Nanobody variants against a HEPN domain-containing protein

The target is a HEPN domain-containing protein from Eubacteriales.

Target sequence: MIKNNYLDIAKNDLAYLESVLASGNTFYNQLAVQCQQVAEKYLKGYLEACFLDEDVSDLLRKHNMKKIASRMNSWKPELSLDTVGLAYLTDFYYDARYPGDDFYTVTKEDFEKCQSIMYDTISKLNELPIN

Starting nanobody, numbered sequentially along the chain: QVQLQESGGGLVQAGGSLRLSCTTSGFKSRIAVVSWFRQAPGEEREFVGAISTYGGVTDYADSVKGRFTISRDNAKNTFYLQMNSLKTEDTAVYYCAAGYRFSLRGAESYDYWGQGTQVTVSS

This is the structural model for those sequences.
Amino acid sequence: MIKNNYLDIAKNDLAYLESVLASGNTFYNQLAVQCQQVAEKYLKGYLEACFLDEDVSDLLRKHNMKKIASRMNSWKPELSLDTVGLAYLTDFYYDARYPGDDFYTVTKEDFEKCQSIMYDTISKLNELPIN
Amino acid sequence: QVQLQESGGGLVQAGGSLRLSCTTSGFKSRIAVVSWFRQAPGEEREFVGAISTYGGVTDYADSVKGRFTISRDNAKNTFYLQMNSLKTEDTAVYYCAAGYRFSLRGAESYDYWGQGTQVTVSS
């Protein structure tokens, strides 16, 4: 059962993404959006769980992962979240989903970069204690 | 130093079962996937299955689906391949491998490999 918090939802989204990949899916626009969503929810999950002495409510409403990660890095520099990579990944929220001047057809190589940024983010966040 | 070591191979009669182990060290938080491959003499390495180290999602080749199960222990240092209903066609050297991204069935996508363990299925 998925609990009503960002980290539990992020873990469920990751399992969904990995299950879709295991079936051989190559819909890279949708897959890149899933990488973006997983990373954002993981960041917010750790904000909820590990930044208890900070006012994080404003960050929980943002989609700009560069800004979220920059604030988290300022509070815990040892995290060393990749703000450049997360800025790149943030763009897929709209650019891979909606028509317009910024619309982008995601290649396999683009998706692999998105996936790498997502896993890098998860691995860094997982170094924080959750107890 | 990242290390993978397989064990549990051997000779088994068709219809039987065998459990392989892959003991891992040196890469816990950075590795996204552990997989099993196999190689029969004169053949290319063939994907058998994979498990995500983060979410536990599994992927299996059609030839083994329903018969083989990948799992991990509570300490998460050892991954298992449970092989049931073995066939003579399952005879091969079995390798465990680790990589940084899930999704990939190609051997070229894996950075770390064990030495292999022989499984022989007799009729």
């Amino acid at each position: 059962m998925i609990k009503n918090n960002y980290l539990d939802i992020a873990k469920n989204d990751l399992a969904y993404l990995e299950s879709v990949l295991a079936s051989g899916n190559t819909f890279y626009n949708q897959l890149a959006v899933q990488c973006q969503q997983v990373a954002e929810k993981y960041l917010k999950g750790y904000l909820e769980a590990c930044f208890l002495d900070e006012d994080v409510s404003d960050l929980l409403r943002k989609h700009n992962m560069k800004k979220i990660a920059s604030r988290m890095n300022s509070w815990k520099p040892e995290l060393s979240l990749d703000t450049v990579g997360l800025a790149y990944l943030t763009d897929f929220y709209y650019d891979a989903r909606y028509p317009g001047d910024d619309f982008y057809t995601v290649t396999k190589e683009d998706f692999e970069k998105c996936q790498s940024i997502m896993y890098d983010t998860i691995s860094k966040l997982n170094e924080l204690p959750i107890n | 130093q990242v290390q993978l070591q397989e064990s549990g191979g051997g000779l088994v009669q068709a219809g039987g079962s065998l459990r392989l182990s892959c003991t891992t060290s040196g890469f816990k938080s950075r590795i996204a996937v552990v997989s099993w491959f196999r190689q029969a003499p004169g053949e290319e390495r063939e994907f058998v299955g994979a498990i995500s180290t983060y979410g536990g999602v599994t992927d299996y080749a059609d030839s083994v689906k329903g018969r083989f199960t990948i799992s991990r222990d509570n300490a998460k240092n050892t991954f298992y391949l449970q092989m049931n209903s073995l066939k003579t066609e399952d005879t091969a050297v079995y390798y465990c491998a680790a990589g940084y991204r899930f999704s990939l069935r190609g051997a070229e996508s894996y950075d770390y490999w064990g030495q292999g363990t022989q499984v022989t299925v007799s009729s």

Every structure and every statement about binding here comes from prediction, not measurement.

Trial 1 is G55→T in the binder's CDR2, where the glycine only grazes target E18. Predicted affinity rises, and the variant becomes the running best. The threonine lies against target L14 and A15 and hydrogen-bonds to E18, although binder S29 loses its hydrogen bond to target E127. With both a methyl and a hydroxyl, threonine probably suits a spot where nonpolar side chains border a carboxylate.

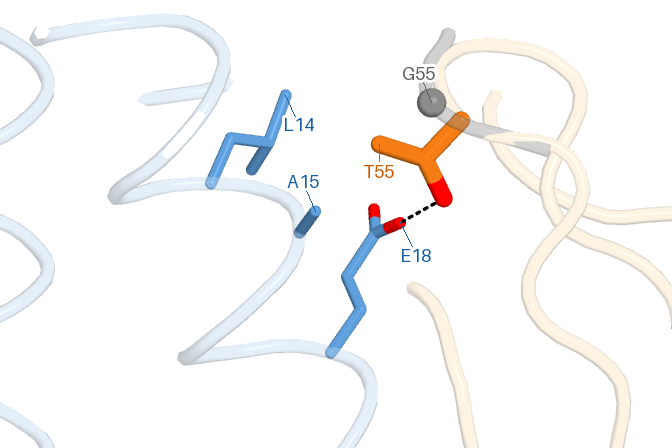
Binder G55→T beside target L14, A15 and E18, with the old side chain gray, the new one orange and target residues blue. Dashes in these pictures mark polar contacts in a single prediction; the description keeps to bonds found in a majority of the models.

Trial 2 combines R30→G + R101→N. In CDR1, R30 brushes target S123 and N126; in CDR3, R101 rests on target E112 and Q115. The pair is more likely to bind, by the model, and both replacements are kept. N101 hydrogen-bonds to target S116 and meets Y119, G30 stays near target S123, and the bond from binder S29 to target E127 returns. Smaller residues may let both loops settle against this helix, but neither replacement can be credited alone.

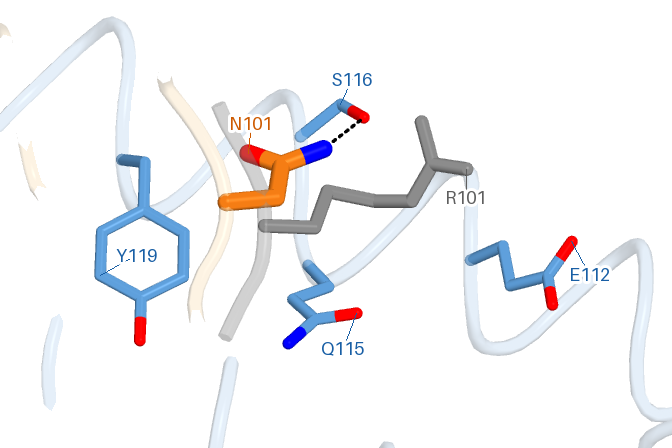
Binder R101→N with target E112, Q115, S116 and Y119.

Trial 3 makes G30→E + F102→H. G30 lightly touches target S123, while F102 in CDR3 sits against target E18, A22 and Y119 and bonds to Q115 through its backbone. Computed binding goes down sharply, and the running best stands. The model cannot place this variant reliably, so there are no new contacts to interpret. Losing the nonpolar ring could be responsible, as could adding a charge at position 30.

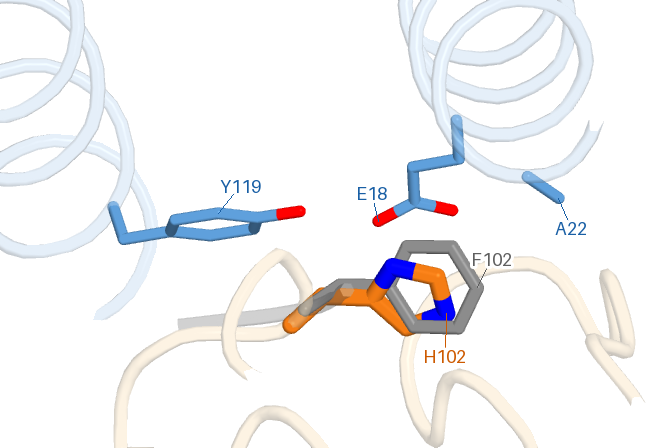
Binder F102→H with target E18, A22 and Y119.

Trial 4 is G30→P + R105→F. Both old residues make only glancing contact, G30 with target S123 and R105, in CDR3, with target A22. Predicted affinity falls, and the pair is dropped. Each new side chain packs against that same neighbor, but binder S29 loses its bond to target E127 and binder N101 comes away from target Y119. The added packing may not repay those losses, possibly because proline restricts the shape of CDR1.

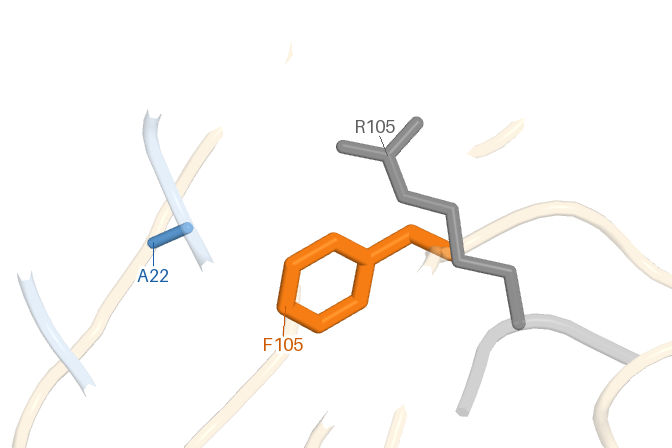
Binder R105→F with target A22.

Trial 5 pairs T58→V + N101→Y. T58 in CDR2 skims target A22, and N101 bonds to target S116 while leaning on Y119. By the model, this variant is less likely to bind than the running best. V58 remains marginal. Y101 keeps a hydrogen bond to target S116 and packs against Q115 and S116 instead of Y119, while binder S29 loses target E127. The larger ring may shift the binder along the helix, though its effect is not separated from the valine's.

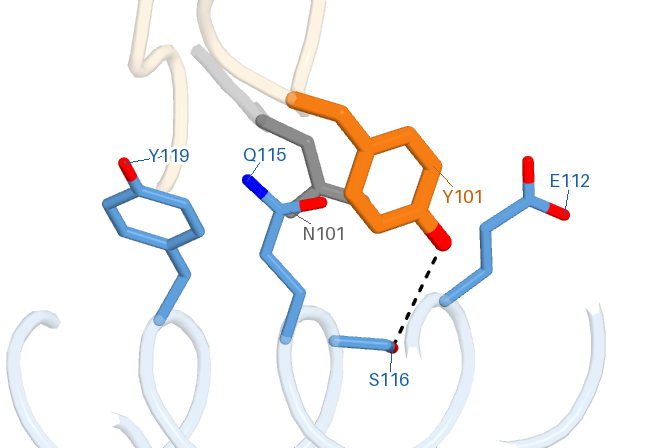
Binder N101→Y with target E112, Q115, S116 and Y119.

Trial 6, Y54→F, removes the hydroxyl from a CDR2 ring that lies on target L14, Y119 and I122. Computed binding goes up, and F54 joins the running best. The ring now contacts target Y119, I122 and S123, and the polar contacts rearrange. Binder S29 bonds to target D120 in place of E127, and the G30 backbone bonds to target S123. Binder N101 trades target S116 and Y119 for a bond to the E112 backbone. This largely nonpolar patch seems to prefer a plain ring, which may in turn reseat the other loops.

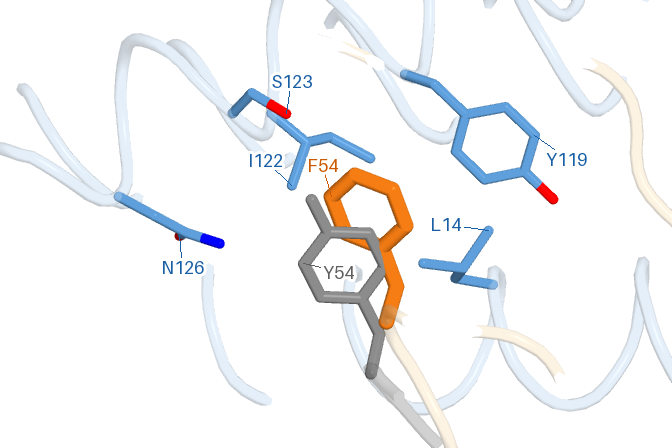
Binder Y54→F with target L14, Y119, I122, S123 and N126.

Trial 7 is T55→N. The threonine contacts target L14, A15 and E18, with a hydrogen bond to E18. Predicted affinity falls steeply, so T55 stays. Asparagine still meets target L14 and A15 but bonds to the K11 backbone rather than E18, and binder N101 loses its bonds to target E112 and Q115. Polarity alone appears insufficient here: threonine's short branch probably puts its hydroxyl just where the glutamate can accept it.

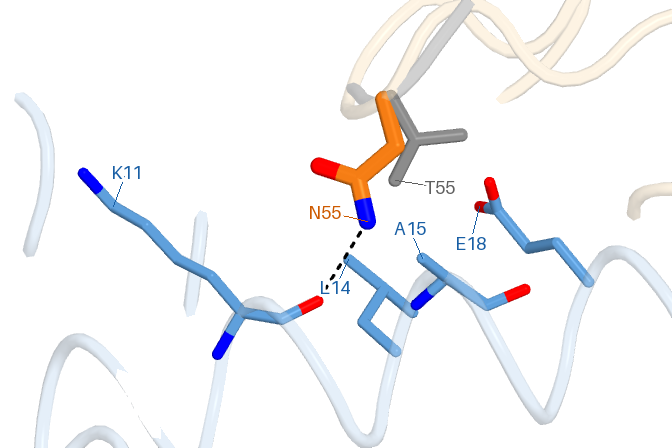
Binder T55→N with target K11, L14, A15 and E18.

Trial 8 makes D59→M in CDR2, where the aspartate rests against target A22. Computed binding is essentially unchanged, and the running best keeps D59. Methionine rests on the same alanine. Binder F102 gains contact with target A22 and a backbone bond to Q115, while binder S103 moves its hydrogen bond from the target L21 backbone to Q115. Since acidic and nonpolar side chains fare alike, the charge here probably matters little.

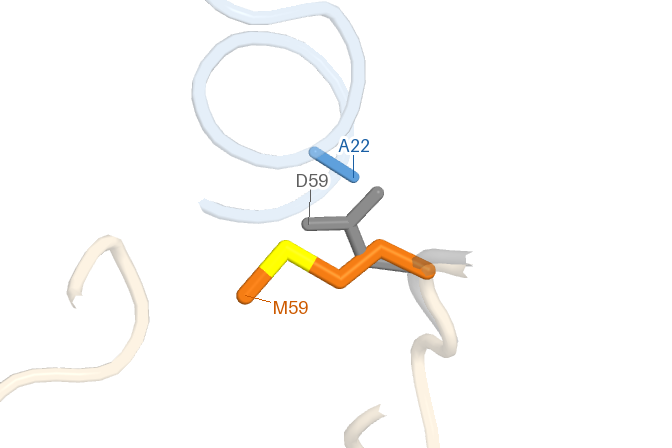
Binder D59→M with target A22.

Trial 9 is F102→I, replacing a ring that lies against target E18 and Y119. The result is much less likely to bind, by the model, and is set aside. Isoleucine reaches target E18 and L21 but no longer packs against Y119. Binder N101 loses its hold on target E112, and binder S103 its bond to the target L21 backbone. A flat aromatic ring seems to span the two target helices in a way that a shorter, branched side chain cannot.

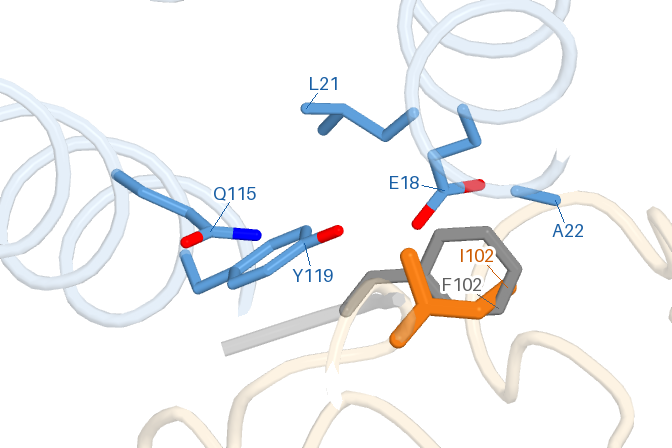
Binder F102→I with target E18, L21, A22, Q115 and Y119.

Trial 10 makes Y100→T in CDR3, where the tyrosine has only faint contact with target S116 and Y119. Computed binding goes down, and Y100 is retained. Threonine is similarly peripheral, near target Q115, S116 and Y119, and some contacts even appear elsewhere, including binder F54 with target L14. The contacts do not explain the decline; the tyrosine may help support the loop.

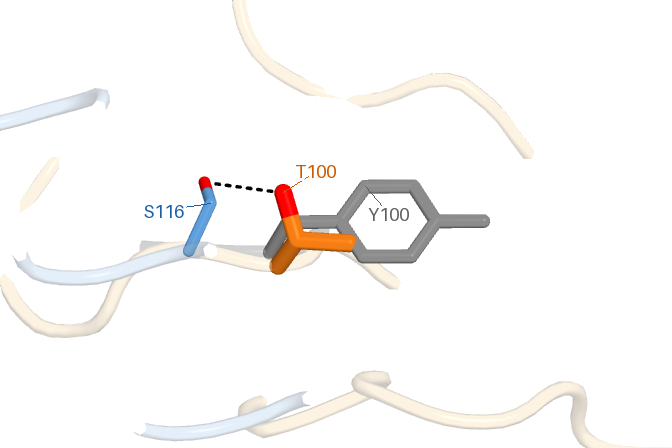
Binder Y100→T with target S116.

Trial 11 combines T55→G + V57→L in CDR2. T55 covers target L14, A15 and E18 and bonds to E18, while V57 sits on target A15 and E18. Predicted affinity falls, and neither replacement is kept. Both new residues merely brush the target. Binder F54 gains target N126 and binder L104 gains target A22, but binder D59 leaves that alanine, and binder G30 and N101 lose their bonds to target S123 and E112, respectively. A looser fit around target A15 and E18 is the likely cause, with each replacement's share unresolved.

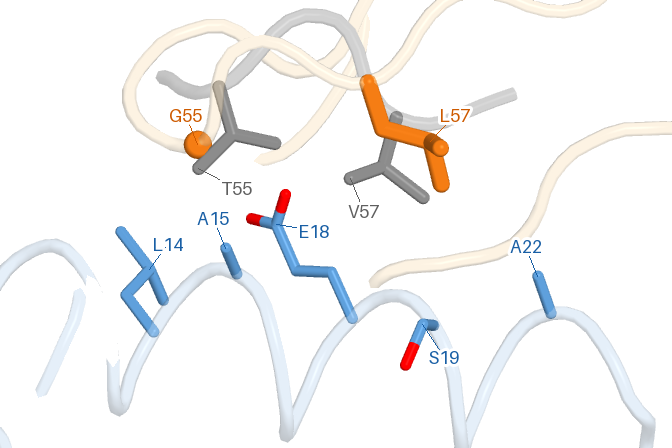
Binder T55→G + V57→L with target L14, A15, E18, S19 and A22.

Trial 12 is G30→T + N101→Y. The G30 backbone bonds to target S123, and N101 nestles against target E112 and Q115, bonding to both. There is a large fall in predicted affinity, leaving the running best in place. T30 only grazes target D120 and S123, and Y101 keeps the packing without the hydrogen bonds. Binder S29 also loses target D120, and binder F102 loses target Y119. Extra bulk at either position, or both, plausibly disrupts the close polar fit along this helix.

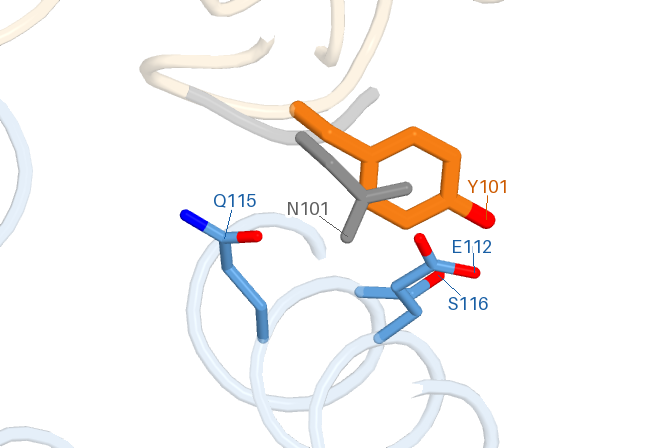
Binder N101→Y with target E112, Q115 and S116.

Trial 13 makes G30→N + F102→H, starting from glycine's backbone bond to target S123 and the phenyl ring's contact with target E18 and Y119. The model rates this variant far less likely to bind, and it is discarded. Histidine keeps both ring contacts and adds a backbone bond to target Q115. N30, however, only skims target Y119, D120 and S123, and binder S29 and N101 lose their hydrogen bonds to the target. A more polar ring, a crowded CDR1 or both could account for this.

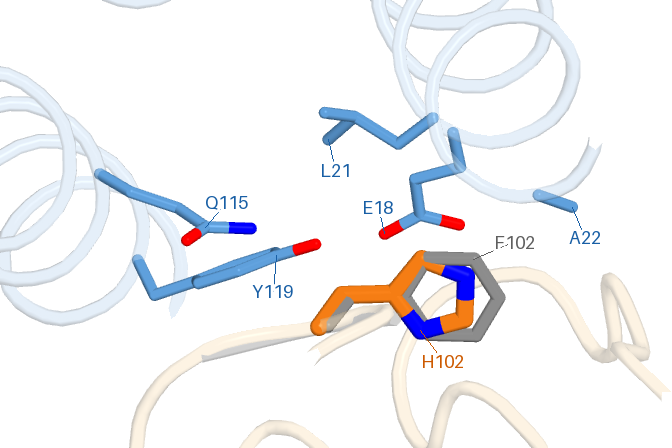
Binder F102→H with target E18, L21, A22, Q115 and Y119.

Trial 14 is Y100→R, at the tyrosine that lightly touches target S116 and Y119. Computed binding goes down, so the tyrosine stays. Arginine scarcely reaches target Y119. Binder N101 loses its packing against target E112, while binder F102 gains a backbone bond to target Q115. As both a small polar residue and a long charged one do worse here, the aromatic ring may matter indirectly, through the shape of CDR3.

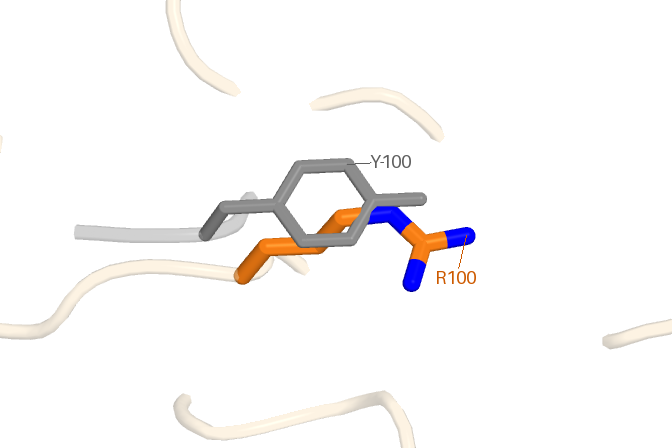
Binder Y100→R, with no target residue near enough to be drawn.

Trial 15 pairs S103→G + A107→S in CDR3. S103 lies against target L21 and bonds to its backbone, whereas A107 has no lasting contact with the target. Predicted affinity rises, and both replacements enter the running best. G103 only grazes target L21 and S107 still lacks a steady contact, but binder F102 gains packing against target A22 and a backbone bond to Q115. Glycine may give the neighboring ring freedom to settle. That is uncertain, because the serine arrives with it and the same F102 contacts bring no net gain in trial 8.

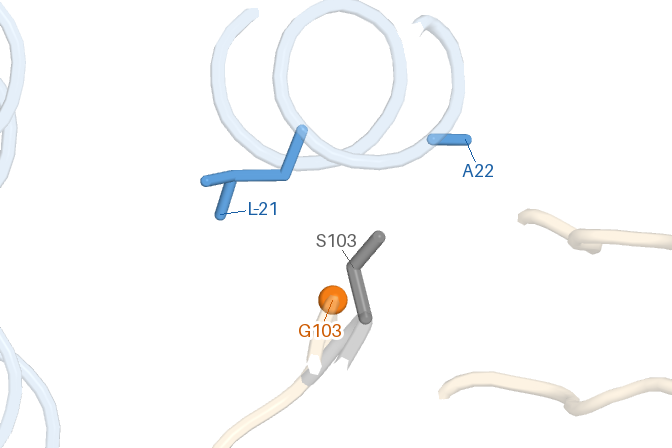
Binder S103→G with target L21 and A22.

The best design overall is that of trial 15, carrying R30→G + Y54→F + G55→T + R101→N + S103→G + A107→S. Its predicted affinity is far above that of the start, and its interface is modelled with confidence.

Final sequence: QVQLQESGGGLVQAGGSLRLSCTTSGFKSGIAVVSWFRQAPGEEREFVGAISTFTGVTDYADSVKGRFTISRDNAKNTFYLQMNSLKTEDTAVYYCAAGYNFGLRGSESYDYWGQGTQVTVSS

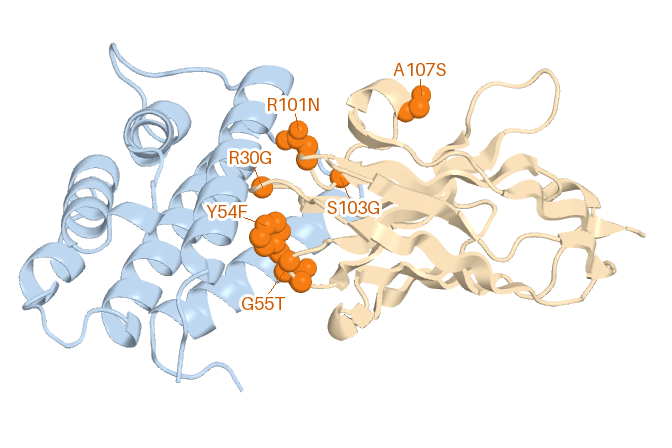
The whole final complex, with the target pale blue, the binder pale orange and the side chains that differ from the start as orange spheres.

Against this target, the predictions favor a binder that bridges two helical stretches, target L14 to A22 and E112 to S123, with a pair of phenyl rings. Binder F54 covers target Y119, I122 and S123, and binder F102 spans target E18, A22 and Y119, with binder A32 also against that tyrosine. Around target E18 they favor compact side chains: binder S52 and T55 supply hydrogen bonds, while T55 and V57 pack against the adjacent helix surface.

Along the other helix, the favored designs use small residues that hydrogen-bond at close range: binder S29 to target D120, the G30 backbone to target S123, and N101 to target Q115 and the E112 backbone. Support for binder G30, N101, G103 and S107 comes only from paired replacements. Tyrosine is preferred at binder position 100 despite little direct contact, and position 59 accepts aspartate or methionine.

The predictions argue against asparagine at binder position 55, isoleucine at 102, and threonine or arginine at 100. They also disfavor every tested pair that puts a side chain back at 30, tyrosine at 101 or histidine at 102, as well as glycine at 55 together with leucine at 57.